Shaping a Minibinder Against an Actinomycete Cytidine Deaminase

A protein surface that mixes nonpolar side chains with carboxylates poses a chemical problem: a partner must cover the nonpolar groups without stripping the charged ones of water and offering nothing in return. One such site lies on cytidine deaminase from Actinomycetes, where proline, alanine, valine and leucine sit among aspartates, a glutamate and an arginine.

The target sequence is: MTARTVEDPSAGCPDPAVRALVAAAFTAISSRYVLARHQIAAAVLDADGGMHLGLHLDAMVGRASVCAEAGALSAARLATGAELVAVAAVRYPKATEEATARVVPPCGLCRELLLDHAPGLRAVVHDETQLVLTPLSGLLPHKYVGTKWPAVLTRS

The starting design, a minibinder of 66 residues, is: GPPPEDSPEFRRQFEAAADRVEELLRARPKMSIMAAGVMAGLYSGRNAALTDRVRARLAERFPDRQ

The two are predicted to dock like this:
Amino acid sequence: MTARTVEDPSAGCPDPAVRALVAAAFTAISSRYVLARHQIAAAVLDADGGMHLGLHLDAMVGRASVCAEAGALSAARLATGAELVAVAAVRYPKATEEATARVVPPCGLCRELLLDHAPGLRAVVHDETQLVLTPLSGLLPHKYVGTKWPAVLTRS
Amino acid sequence: GPPPEDSPEFRRQFEAAADRVEELLRARPKMSIMAAGVMAGLYSGRNAALTDRVRARLAERFPDRQ
């Protein structure tokens, strides 16, 4: 039986915040990966330096699936009142794929949810060959903003 | 690419970035150095030398901060 080592996408990343976020998400998904159940983990960094983890939950009914980023946001909101400053998500490879985990950008639903709760949040994404932190608002430039939450009630 | 580390352009960028992060750290005593750098846009991926130099100054000036 040959155990494969999956490459951590944070290896060699020079920026410490990117490295810390990606490594945390990679460690989480590396330890919890289950085919067809848990494919992605996410980490959220708060302003006090806390790191909060979330796990993708696949479901028999696809609409019931939960994004890792939503889980990390919920965990962070429960754990701290501090501002949330950055998020990263890492997808673990299936056994039939190359043994390299990959940073993935938030899906469109998670872009909406994260920006509703943390409008200043930055996400780790690929810029050509490099991992960078970029304002999440730039990934959803004409975001729907309704009248449900007056600006004074919006969390920061 | 990024300006050479011994150039006036690099020095201007370094001082501006350090000032932004230090302002956050002084205004928010509980904020970590890493979080302040994120909020100030330090980790753009465009200038690793700048990032390293700013981090070194912050570690020196805020030795008890995460």

Every structure and binding effect described here is computed, and none is measured. Each mutant is made from, and compared with, the best design so far, called the current lead. Mutations are always in the binder.

1. The mutant G41Y/Y43V alters two loop residues of the starting design. G41 grazes target R122, while Y43 lies against target D15, P16 and A17. When binding is examined, the predicted result is a large loss relative to the current lead. No reliable binding geometry emerges, so there are no new contacts to interpret. Added bulk at 41 or removal of the ring at 43 could be responsible.

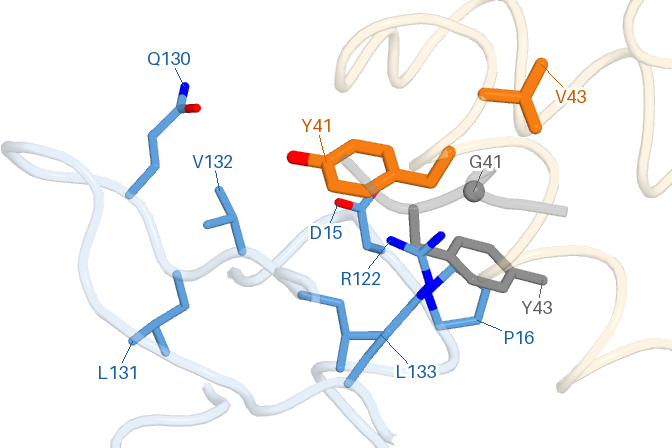
G41Y/Y43V is overlaid on the earlier design's pose, with old side chains in gray, new ones in orange and target residues, including D15, P16 and R122, in blue. In every panel, a dashed line is a polar contact in that particular model; a bond that most other predictions lack is treated as absent in the text.

2. S32K replaces a loop serine whose backbone hydrogen bonds to that of target A47. Introduced into the binder, it gives a predicted affinity that is severely compromised, and the mutant cannot be placed on the target with confidence. Lysine has the same backbone groups as serine, so the difficulty may be fitting a long side chain where the chains approach so closely.

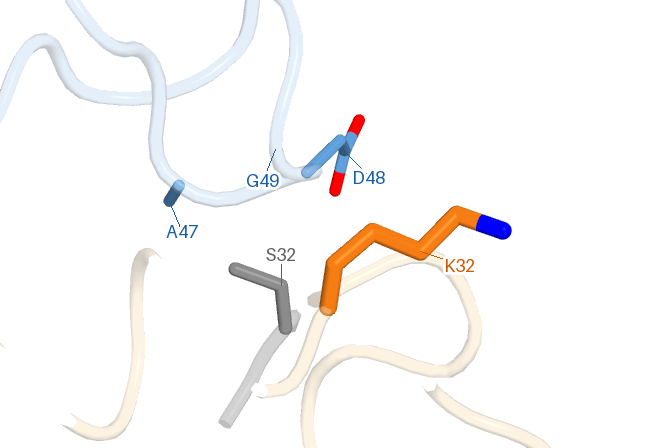
S32K is shown with target A47, D48 and G49.

3. M31Y puts an aromatic ring in place of a loop methionine that rests on target A47. The modelled interface binds worse. Tyrosine keeps the A47 contact and adds a hydrogen bond to target E83, so the contacts alone do not explain the loss. A new hydrogen bond need not repay the cost of taking its partners out of water.

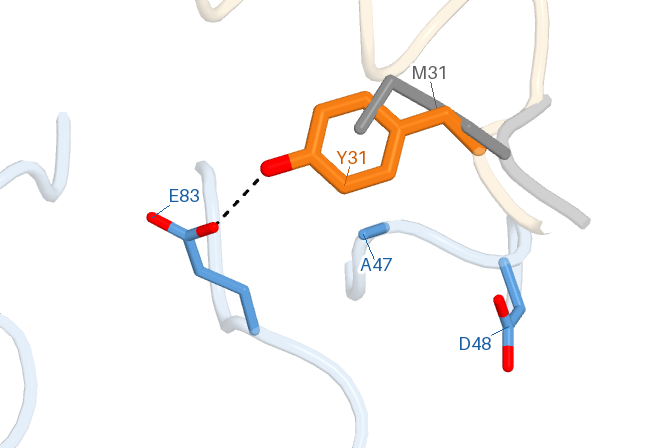
M31Y is shown with target A47, D48 and E83.

4. K30R exchanges one cation for another at a loop position that leans against target D48. The mutation is expected to leave affinity essentially intact. Arginine preserves the contact and forms a salt bridge with D48, which may be worth little because water competes for both charges. The starting design remains the current lead.

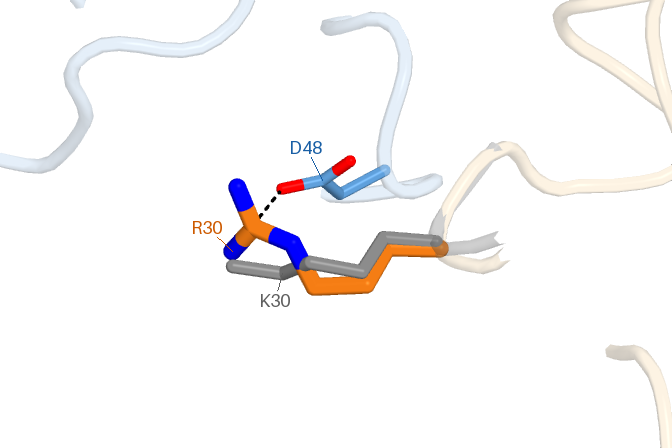
K30R appears beside target D48.

5. R46N shortens and neutralizes a loop residue that only brushes target D127. Computed binding shows parity with the current lead, and the mutation is not kept. Asparagine makes no persistent contact, and the backbone of binder G45 loses its hydrogen bond to target D15. Neither of the former interactions seems to contribute much in this design.

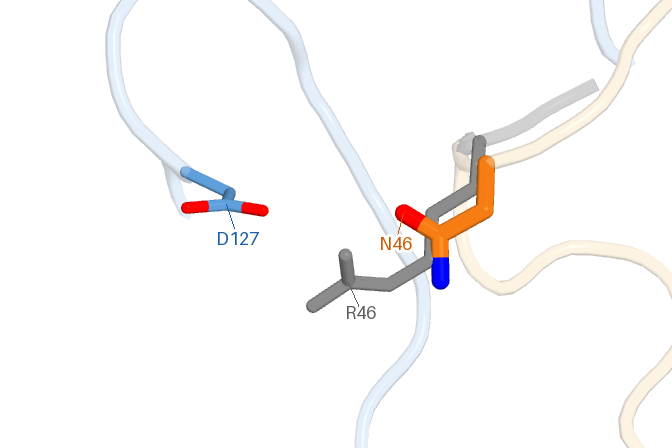
R46N appears beside target D127.

6. A35W greatly enlarges a residue of the binder's second helix that sits against target A47. The resulting affinity is predicted to be badly impaired, and no dependable model of the complex is obtained. Alanine probably lets the helix lie close to the target, in a space too shallow for an indole ring.

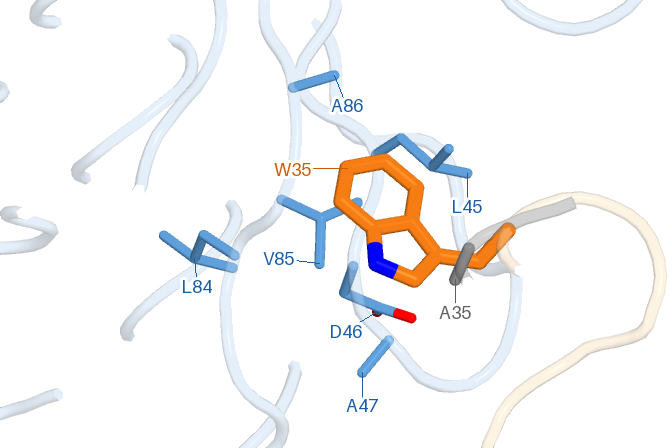
A35W is overlaid on the earlier design's pose near target L45, A47 and V85.

7. S32T/M39R adds a methyl group to the loop residue bonded to the backbone of target A47, and replaces a second-helix methionine that touches target V85. For this mutant, the interface is predicted to bind better. T32 retains the backbone bond, while R39 lies along target E83 and forms a salt bridge with it. Binder V38 gains contact with target R122, and binder G45 loses its bond to target D15. Charge pairing is a plausible source of the gain, although the two mutations are not separated. Both enter the current lead.

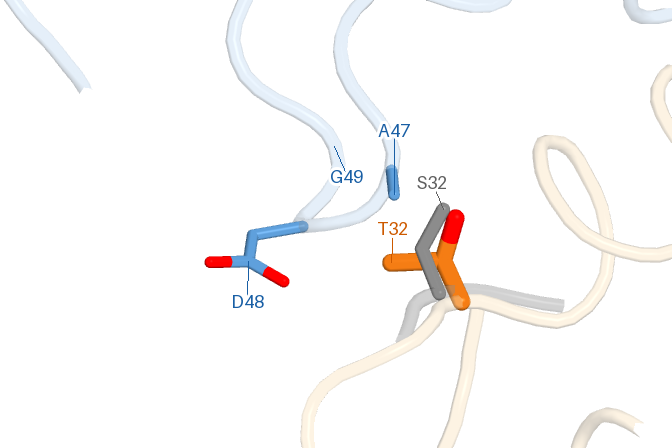
S32T is shown with target A47, D48 and G49.

8. V38A/R39I changes neighbors in the second helix. V38 nestles against target V85, R122 and L133, with a backbone hydrogen bond to R122, and R39 pairs with target E83. Together the mutations are expected to lower affinity sharply. No convincing bound arrangement is found. Trimming a nonpolar contact while removing a salt bridge may leave the helix poorly anchored, but the share of each is unknown.

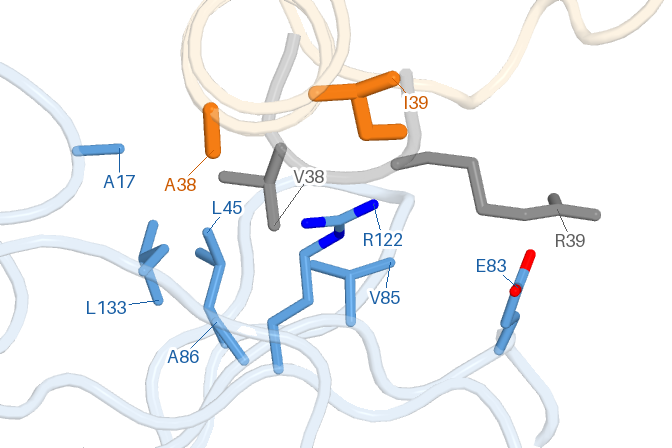
V38A/R39I is overlaid on the earlier design's pose near target E83, V85, R122 and L133.

9. R39G, made alone, removes the side chain that pairs with target E83. The calculated result is a loss of binding relative to the current lead. Glycine manages only a glancing contact with target R122. The missing E83 interaction is a likely cause, and glycine's flexibility may also destabilize the helix.

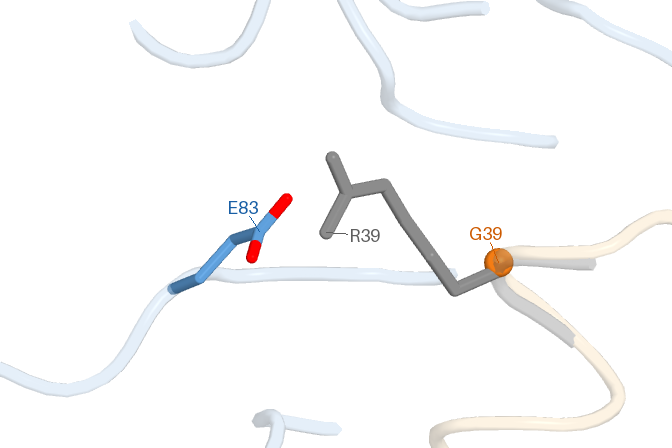
R39G appears beside target E83.

10. G41W/Y43Q alters the loop glycine that skims target R122, along with the tyrosine that now contacts target D15, P16, A17 and L133 and bonds to L133 backbone to backbone. Introduced together, the mutations give a greatly reduced predicted affinity, with no trustworthy placement on the target. As in mutant 1, a ring is added at 41 and removed at 43, so the two explanations remain entangled.

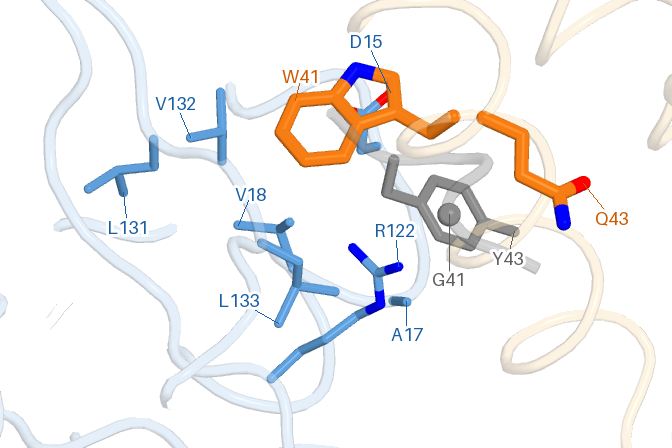
G41W/Y43Q is overlaid on the earlier design's pose near target D15, A17, R122 and L133.

11. Y43I leaves binder G41 alone and substitutes a branched aliphatic side chain for the ring lying against target D15, P16, A17 and L133. The interface is computed to bind worse. Isoleucine meets target V132 instead, and binder S44 takes up contact with D15, including a backbone hydrogen bond. Binder K30, M34 and V38 lose packing against target D48, A20 and R122, respectively. These scattered changes suggest that isoleucine's shape disturbs how the binder sits.

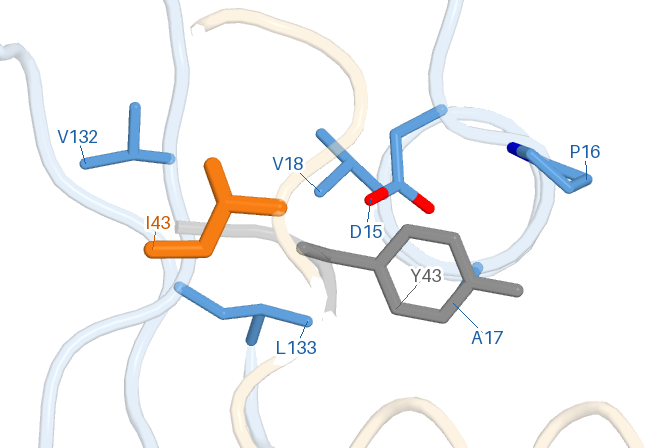
Y43I is shown with target D15, P16, A17, V132 and L133.

12. Y43F removes only the hydroxyl from the same tyrosine, which adjoins target D15, P16, A17 and L133. The mutation is expected to raise affinity, and it joins the current lead. Phenylalanine touches D15, A17 and L133 only lightly, and binder V38 loses its packing against target R122. However, the backbone of binder S44 now bonds to D15 and to the L133 backbone, and that of binder G45 bonds to D15. The benefit therefore appears indirect: a ring without the hydroxyl may let the adjoining loop settle against the target.

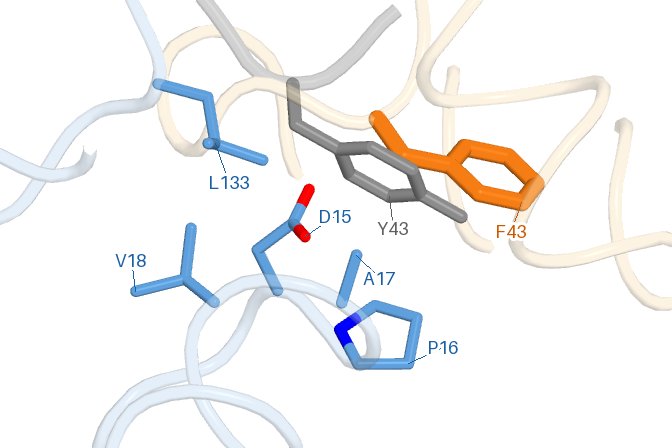
Y43F is shown with target D15, P16, A17, V18 and L133.

13. R39Q substitutes a neutral amide for the arginine that forms a salt bridge with target E83. Predicted binding is on a par with the current lead, which keeps R39. Glutamine hydrogen bonds to E83. Set beside the glycine result, this suggests that a helix-compatible side chain with a donor reaching E83 suffices, even without a positive charge.

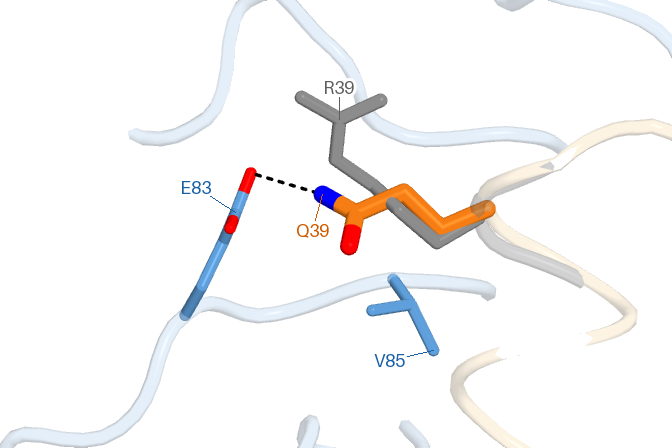
R39Q is shown with target E83 and V85.

14. S44M places a long nonpolar side chain on the loop residue whose backbone bonds to target D15 and L133. It gives a modelled affinity that is heavily compromised. Both bonds survive, although binder G45 loses a backbone hydrogen bond to target Q130. That change hardly accounts for so large an effect; methionine may simply suit this loop less well than a short polar residue.

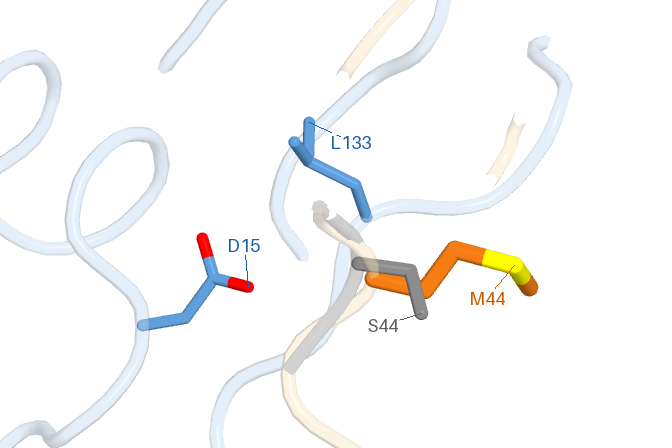
S44M is shown with target D15 and L133.

15. R39E/G45L reverses the charge facing target E83 and adds a side chain to the loop glycine whose backbone bonds to target D15 and Q130. The interface is predicted to bind far worse. E39 brings its negative charge close to E83, and L45 finds no lasting contact. Binder F43 moves against target D15, P16 and A17, but binder S44 loses its backbone bonds and binder R46 leaves target V132. Repulsion and loop distortion are both plausible, and neither is isolated.

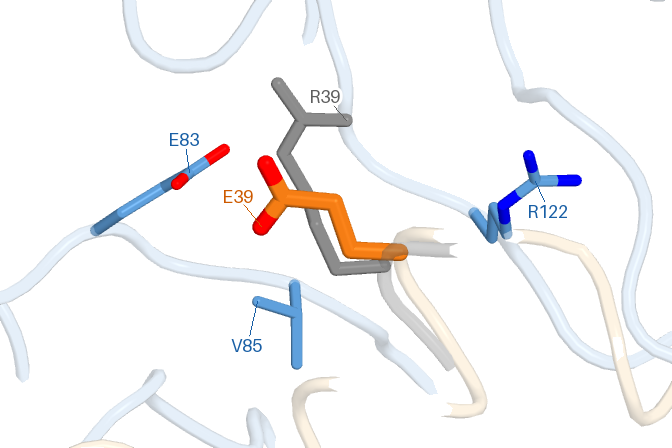
R39E is shown with target E83, V85 and R122.

16. S44D introduces a carboxylate at the loop serine bonded through its backbone to target D15 and L133. The mutation is expected to increase affinity and is carried into the current lead. D44 keeps the L133 bond but gives up D15, which is now met by binder A48 and by a hydrogen bond from binder T51, both in the third helix. Binder R39 gains target V85, while binder M34 loses target A20 and L45. Aspartate, short and polar unlike methionine, may favor a loop shape that brings the third helix onto the target.

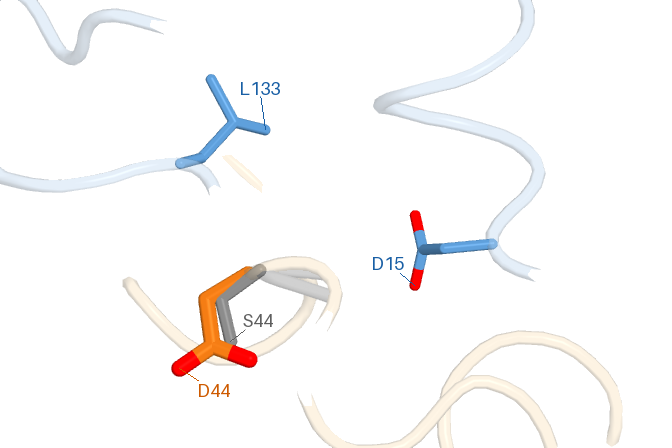
S44D is shown with target D15 and L133.

17. T32N/M34Y changes a loop threonine that bonds to the backbone of target A47 and touches target D48 and G49, together with a second-helix methionine covering target P16 and A17. The computed outcome is a large loss of binding. N32 preserves the threonine's contacts, whereas Y34 retains only P16. Binder D44 and R46 gain hydrogen bonds to target D15 and L133, respectively, but R46 loses its salt bridge with target D127, and binder K30 and R39 lose packing against target D48 and V85. The rigid ring may displace the binder, though asparagine could also contribute.

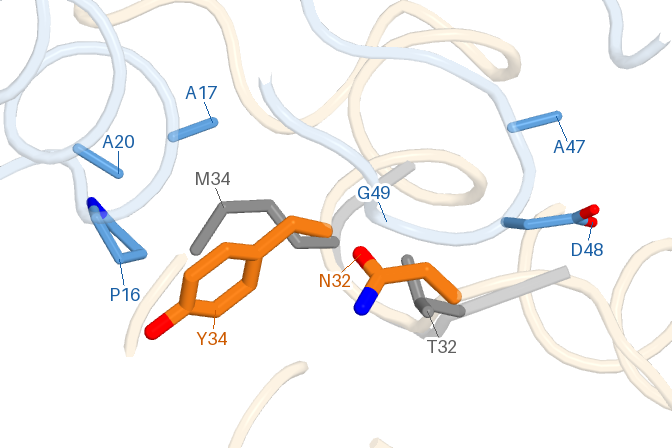
T32N/M34Y is shown with target P16, A17, A47, D48 and G49.

18. M34W, on its own, enlarges the methionine that covers target P16 and A17. It gives a predicted affinity that is diminished, so M34 stays. Tryptophan reaches target A17, A20, L45 and M51 but leaves P16. Together with the tyrosine mutant, this suggests that a flexible chain fits here better than an aromatic ring, even one that touches more of the target.

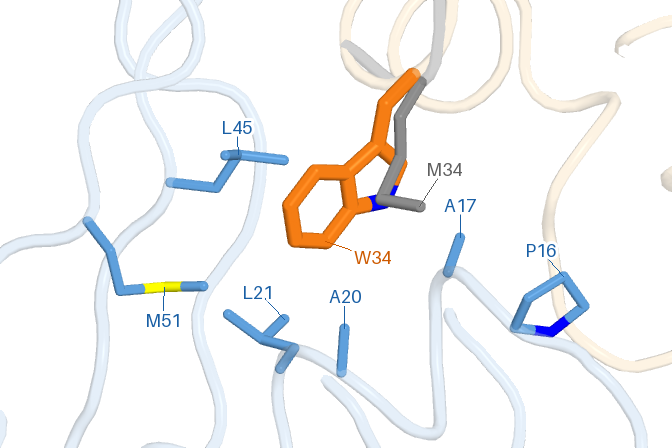
M34W is shown with target P16, A17, A20, L45 and M51.

The best design overall carries S32T/M39R/Y43F/S44D. It is predicted to bind far better than the starting design, and its interface is modelled with confidence.

Its sequence is: GPPPEDSPEFRRQFEAAADRVEELLRARPKMTIMAAGVRAGLFDGRNAALTDRVRARLAERFPDRQ

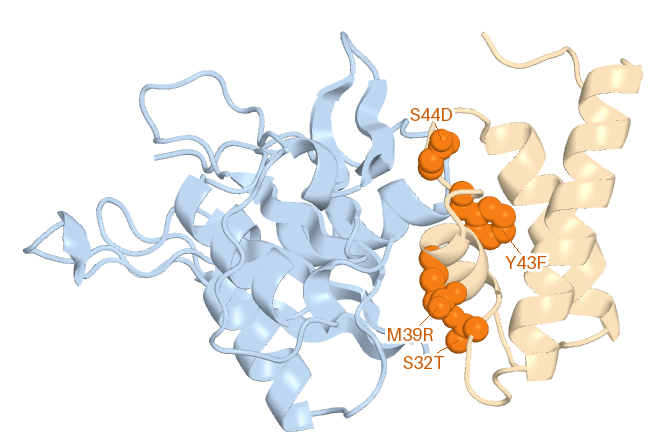
The final complex is shown with the target in pale blue, the binder in pale orange and the side chains that differ from the start as orange spheres.

The predictions favor a binder whose second helix presents modestly sized nonpolar side chains: flexible M34 against target P16 and A17, small A35 against target A47, and V38 against target V85 and L133. Around them, binder R28 and R39 pair with target E83, binder K30 with target D48, and binder R46 with target D127. Glutamine serves about as well as arginine at 39.

Backbone hydrogen bonds carry much of the remainder, joining binder T32, D44 and G45 to target A47, L133 and Q130, while the third helix covers target P14, D15 and P16. The favored binder loops have methionine at 31, a small hydroxyl-bearing residue at 32, phenylalanine at 43 and aspartate at 44. Glycine at 41 and 45 and valine at 38 are prudent to keep, although each is changed only in double mutants. The predictions disfavor large rings at 31, 34 and 35, lysine at 32, isoleucine at 43, methionine at 44, and glycine or, probably, a negative charge at 39.